An antibody Fv against a Crinkler effector domain

The binder covers a helical stretch and neighbouring loops on a Crinkler effector N-terminal domain-containing protein from Rhizophagus irregularis, a surface mixing charged, aromatic and small nonpolar side chains. All structures, and all verdicts on whether binding rises, falls or holds, come from computation rather than measurement.

Target: MPPKKAPIYCLVNGDPENSVFGIKYDKNTTVDELKEIIYTKKKNAFADIDYPDLTLYKVNINLNTDNPQRTALTTPNATIVGDFGGQVLRPMDNIEEKFPTPANGHIHVIVDVPAVPATIGK

Starting design: VH: DVKLVESGGGLVKLGGSLKLSCAASGFTISSKKISWVRQTPEKRLELVAVILPRGGDTYYPDTVKGRFTISRDNAQNTLYLQMSSLKSEDTALYYCARRYIEDYQLKAYWGQGTTLTVSS VL: DVVMTQTPLSLPVSLGDQASISCRSSQSLLNSRGQNNLHWYLQKPGQSPKLLIYKASNRASGVPDRFSGSGSGTDFTLKISRVEAEDLGVYFCSQTYQLPYTFGGGTKLEIK

Co-folded model of the target and the binder:
Amino acid sequence: MPPKKAPIYCLVNGDPENSVFGIKYDKNTTVDELKEIIYTKKKNAFADIDYPDLTLYKVNINLNTDNPQRTALTTPNATIVGDFGGQVLRPMDNIEEKFPTPANGHIHVIVDVPAVPATIGK
Amino acid sequence: DVKLVESGGGLVKLGGSLKLSCAASGFTISSKKISWVRQTPEKRLELVAVILPRGGDTYYPDTVKGRFTISRDNAQNTLYLQMSSLKSEDTALYYCARRYIEDYQLKAYWGQGTTLTVSS
Amino acid sequence: DVVMTQTPLSLPVSLGDQASISCRSSQSLLNSRGQNNLHWYLQKPGQSPKLLIYKASNRASGVPDRFSGSGSGTDFTLKISRVEAEDLGVYFCSQTYQLPYTFGGGTKLEIK
Repeated sequence: MPPKKAPIYCLVNGDPENSVFGIKYDKNTTVDELKEIIYTKKKNAFADIDYPDLTLYKVNINLNTDNPQRTALTTPNATIVGDFGGQVLRPMDNIEEKFPTPANGHIHVIVDVPAVPATIGK
Repeated sequence: DVKLVESGGGLVKLGGSLKLSCAASGFTISSKKISWVRQTPEKRLELVAVILPRGGDTYYPDTVKGRFTISRDNAQNTLYLQMSSLKSEDTALYYCARRYIEDYQLKAYWGQGTTLTVSS
Repeated sequence: DVVMTQTPLSLPVSLGDQASISCRSSQSLLNSRGQNNLHWYLQKPGQSPKLLIYKASNRASGVPDRFSGSGSGTDFTLKISRVEAEDLGVYFCSQTYQLPYTFGGGTKLEIK
């Protein structure tokens, strides 16, 4: 029996570490399809947007050890590119090609939601 | 220009069925989250159905679950609400509604509504 | 379900008065990203609801600055600094923190 493919573990930007969730995919799954799956799975998080407006970032955040990227998950104003080394995933990108060996116990994708003005200082 | 136009309302007897339509223009309904919201004669607003981008992904509150079905026809850019086993408490003005972010602002659009009256 | 409680149910005013409407939720609407998923709509007579304030304190496009929203968590307030005739109608608060999205019972702003 061939080994099952490990899930891609995702976190919505700003959510706590314990809100990480896994997405199953196949050899043909694109980033666009991953956005749609994430949107449906986390529908309470996305009440105000449509799924194409999500931006997905490739990351490699190790949750098995204490490290600066893991610490940054609870740091105010942490940035996806600067603090997590995130690289934007394009809608046509293939998930298996972008994540050929997803490491166990890591966050692989940060989900970024379009900004609206902050509620403070308006 | 985003527009939502509801139609198909009318007078229906208890236990009857009716199908509402919501014609969309200014955007395509495929891949969008769209809702049906009703306003009762007492003016209360209640969500009655949500359709999500993937086929078959829908949400219904318990008050209508099993009786109402939301669907879409992407080719006609039209949303539907099939209602069955109608009760007097289903009497309401039915809106379709959409929320989305554009230009860093939340936008919300509601149609004009179509009235369902359920009579004994 | 998140229960939304609005007070008062009716708010008679004279033109030029300040008006204040309260909305309370049965649970916090503040998400982990610091956003309050609480919105205000105005429904003028014979019209559908129109978005007025989103995420507790942000004015929707075209909304005059005499409207302001405040509050966080479970307690929210809509204020109108100087009521004009075009402001008359029914105000609803709404939460989008979780399904089913729910609404307050409405506050009718009307002339004394």

Numbering runs sequentially along each chain. Binder residues are marked heavy or light, and the starting design is our first lead.

Round 1. What's the likely effect of light K55Y? Prediction: likely no real change in binding. The lysine forms a salt bridge with target D48, whereas tyrosine hydrogen-bonds to it and rests against target V116. Elsewhere, heavy R99 loses its hydrogen bond to the target A47 backbone, and light R33 leaves target G14. Gains and losses may cancel, and we keep the lysine.

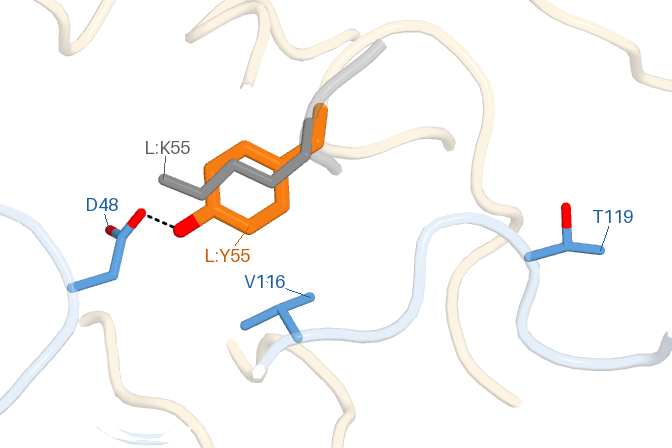
Light K55Y near target D48, V116 and T119, with the old side chain gray, the new one orange and target residues blue. Here and below, any dashes link polar atoms that lie close in one sampled model; a bond that most other predictions lack is treated as absent in the text.

Round 2. Would the heavy K33R variant outcompete the current lead for the target? Prediction: yes, plausibly it would. Both side chains lie against target Y39 and A47. Lysine hydrogen-bonds to the A47 backbone, while arginine bonds to Y39 and the target K43 backbone. Its broad guanidinium group probably bridges these partners better, although light R33 loses touch with target G14. We carry K33R forward.

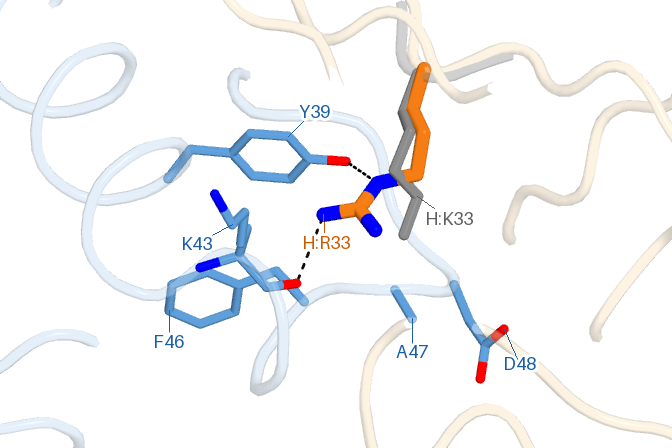
Heavy K33R with target Y39, K43, F46, A47 and D48.

Round 3. Will light L99E let the binder engage the target more strongly? Prediction: no, far less strongly. The leucine sits against target K43, and its backbone hydrogen-bonds to target N44. Glutamate might seem a natural partner for lysine, but no reliable complex emerges. Perhaps this spot needs nonpolar contact more than charge. The lead stands.

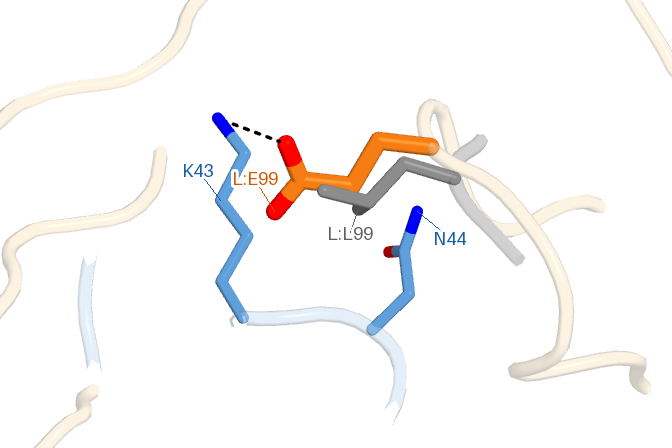
Light L99E beside target K43 and N44.

Round 4. What's the likely effect of light L99Y? Prediction: likely a large loss in binding. Tyrosine could in principle cover target K43 as leucine does, yet the variant cannot be placed with confidence. The ring may fit poorly in this version of the binder, though there are no contacts to confirm that. Leucine stays.

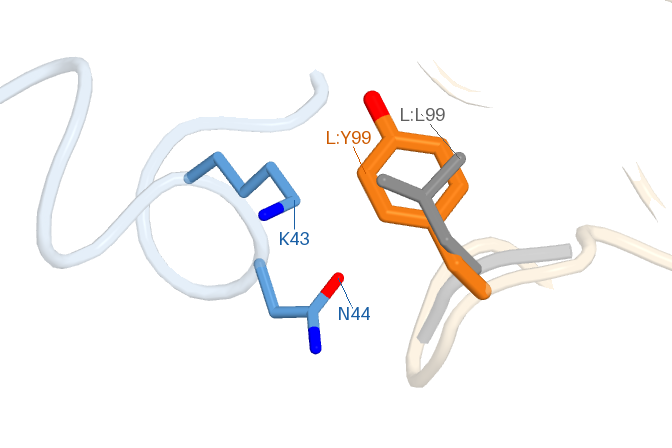
Light L99Y beside target K43 and N44.

Round 5. Would a variant with heavy S31T and P53N plus light Y97I and L99Y outcompete the current lead? Prediction: yes, plausibly it would. Heavy T31 keeps serine's contact with target Y51 and adds target P52. Heavy N53 gives up proline's contact with target Y39, stays against E36 and Y51, and hydrogen-bonds to T40 and the E36 backbone. Heavy R33 trades its bond to the target K43 backbone for bonds to the F46 and A47 backbones and D50.

Light I97, like the tyrosine before it, only grazes target N44. Light Y99 now reproduces leucine's contacts, so its effect apparently depends on the surrounding substitutions. No single change can take the credit, and all four go forward.

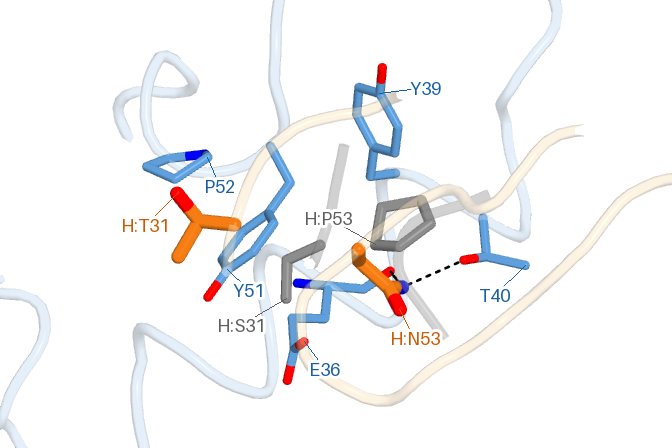
Heavy P53N and S31T with target E36, Y39, T40, Y51 and P52.

Round 6. Will heavy Y59S, R98Y and Y100V plus light K55N let the binder engage the target more strongly? Prediction: no, far less strongly. In the current lead, heavy R98 and light K55 form salt bridges with target D50 and D48 respectively. Heavy Y59 leans on target K43, and heavy Y100 brushes the aspartates. The variant has no dependable binding position. Removing positive charges from an acidic loop is a plausible cause, but the substitutions cannot be separated. None is kept.

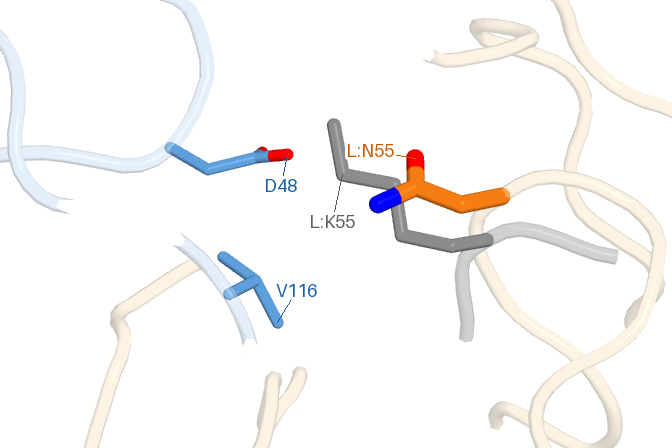
Light K55N with target D48 and V116.

Round 7. What's the likely effect of heavy T31Y with light R33T, A60T and Y101M? Prediction: likely a large loss in binding. In the current lead, heavy T31 meets target Y51 and P52, light R33 meets target V113, and light Y101 covers target A47. Light A60 has no steady partner. Crowding at heavy 31 or losing the ring over A47 could matter, but without a trustworthy complex these remain guesses. The lead is unchanged.

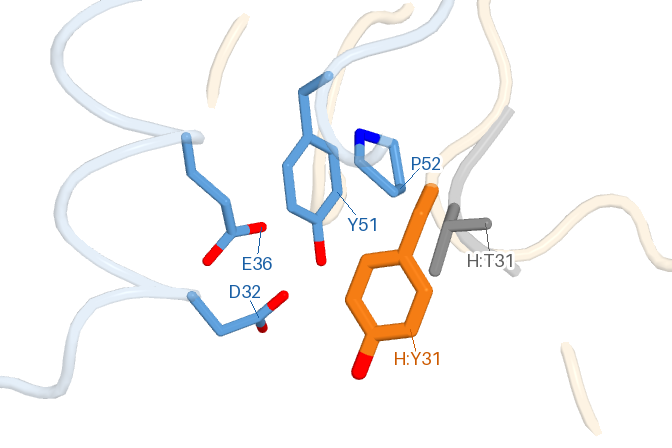
Heavy T31Y, laid onto the earlier design's pose, with target D32, E36, Y51 and P52.

Round 8. Would a variant with heavy R54S and Y100F plus light R33Y and Y101G outcompete the current lead? Prediction: no, plausibly it would lose by a wide margin. Heavy R54 lies against target Y51 and bonds to E36 through its backbone. Serine could preserve that bond but offers little surface, and glycine at light 101 leaves no side chain to cover target A47. The variant's placement is too uncertain to assign blame, and we drop the set.

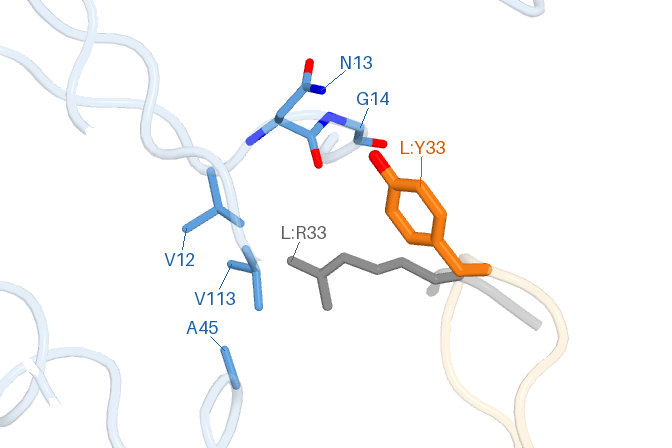
Light R33Y, laid onto the earlier design's pose, with target V12, N13, G14, A45 and V113.

Round 9. Will heavy Y59E let the binder engage the target more strongly? Prediction: no, less strongly. Glutamate keeps tyrosine's contact with target K43 and adds a salt bridge, but heavy R33 loses its hydrogen bond to target Y39. An exposed ion pair may be worth less than a ring lying along lysine's hydrocarbon stem. Tyrosine stays.

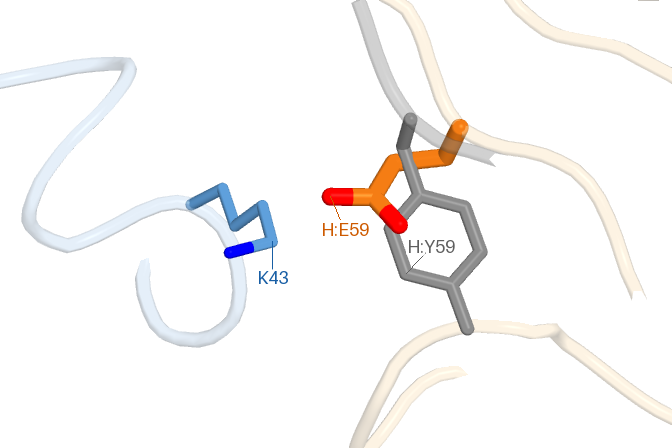
Heavy Y59E beside target K43.

Round 10. What's the likely effect of heavy L52N and G55I with light R33L and Y101R? Prediction: likely a large loss in binding. In the current lead, heavy L52 touches target Y39, and the heavy G55 backbone bonds to target E36. The substitutions make nonpolar heavy 52 polar, add branching at heavy 55, remove the arginine by target V113 and put charge beside target A47. Any could contribute, and no credible complex shows which. We keep none.

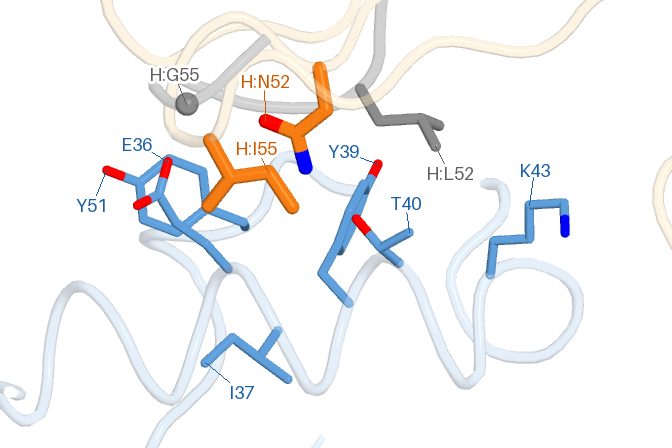
Heavy L52N and G55I, laid onto the earlier design's pose, with target E36, I37, Y39, T40, K43 and Y51.

Round 11. Would the heavy L52K variant outcompete the current lead? Prediction: no, plausibly it would lose. Lysine still touches target Y39, as leucine does, but heavy Y59 loses contact with target K43. A positive charge near that lysine may be unwelcome, so leucine remains.

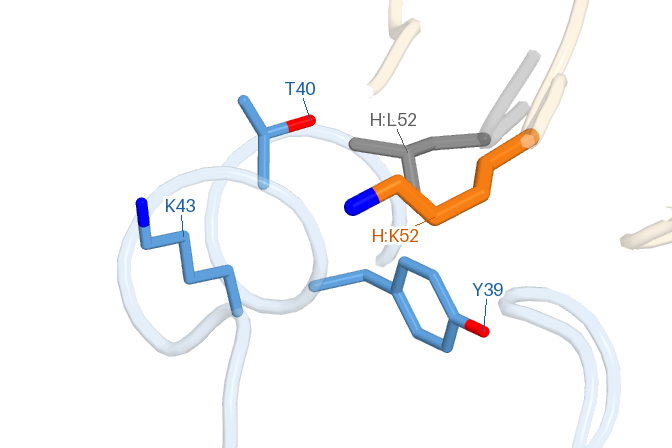
Heavy L52K with target Y39, T40 and K43.

Round 12. Will heavy T31D, R33P and I101A plus light Y54T let the binder engage the target more strongly? Prediction: no, far less strongly. Proline cannot supply heavy R33's side-chain hydrogen bonds, and aspartate brings charge beside target Y51 and P52. Alanine shrinks heavy I101, which touches target D48, I49 and V116, while threonine removes the light Y54 ring from V116. Together these changes probably cost too much, and no convincing complex forms. The lead holds.

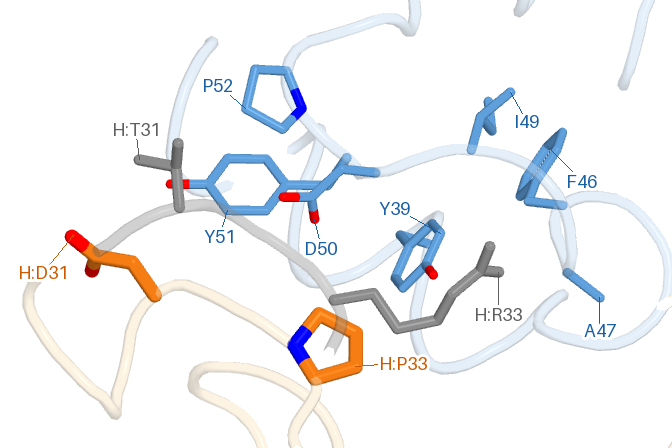
Heavy R33P and T31D, laid onto the earlier design's pose, with target Y39, F46, A47, I49, D50, Y51 and P52.

Round 13. What's the likely effect of heavy Y59M? Prediction: likely a loss in binding. Methionine preserves the contact with target K43. Light N58 gains contact with target A118, while light Q98 leaves target N44. These shifts explain little, but alongside round 9 the result suggests that the aromatic ring matters. We retain tyrosine.

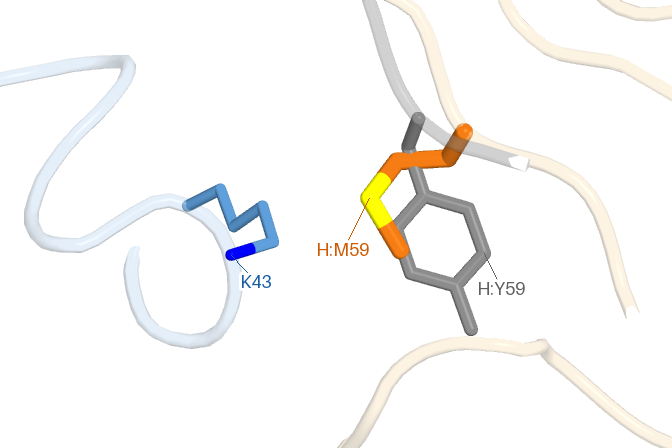
Heavy Y59M beside target K43.

Round 14. Would the heavy G55R variant outcompete the current lead? Prediction: yes, plausibly it would. Arginine preserves glycine's backbone hydrogen bond to target E36 and adds contact with E36 and I37. Its long side chain probably helps by covering more helix, and its charge may suit the acidic neighbourhood, although no salt bridge appears. We adopt it.

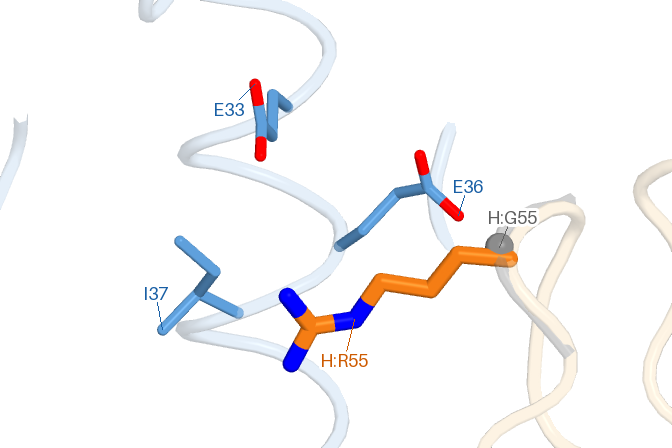
Heavy G55R with target E33, E36 and I37.

The best design overall carries heavy S31T, K33R, P53N and G55R with light Y97I and L99Y. It is predicted to bind far better than the start, through a confidently modelled interface.

Final design: VH: DVKLVESGGGLVKLGGSLKLSCAASGFTISTKRISWVRQTPEKRLELVAVILNRRGDTYYPDTVKGRFTISRDNAQNTLYLQMSSLKSEDTALYYCARRYIEDYQLKAYWGQGTTLTVSS VL: DVVMTQTPLSLPVSLGDQASISCRSSQSLLNSRGQNNLHWYLQKPGQSPKLLIYKASNRASGVPDRFSGSGSGTDFTLKISRVEAEDLGVYFCSQTIQYPYTFGGGTKLEIK

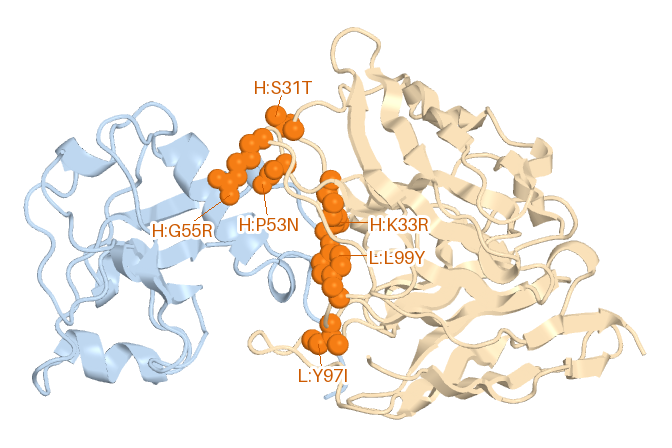
The whole final complex, with the target pale blue, the binder pale orange and side chains that differ from the start as orange spheres.

So what does this target want? Along its helix, the predictions favor arginine at heavy 33 to bond with target Y39 and the following loop, arginine at heavy 55 over E36 and I37, leucine at heavy 52 against Y39, and tyrosine at heavy 59 against K43. Heavy T31 and N53 offer compact contact and hydrogen bonding, though their support comes only as part of a group.

The favored design meets target D48 and D50 with positive charges from heavy R98, heavy R99 and light K55, although tyrosine serves about equally at light 55 in the starting design. Heavy I101, light Y54 and light Y101 cover the nonpolar target V116 and A47.

The predictions argue against glutamate at heavy 59 or light 99, methionine at heavy 59, lysine at heavy 52, and replacing several established contacts at once. They favor tyrosine at light 99 only alongside the substitutions that accompany it in round 5.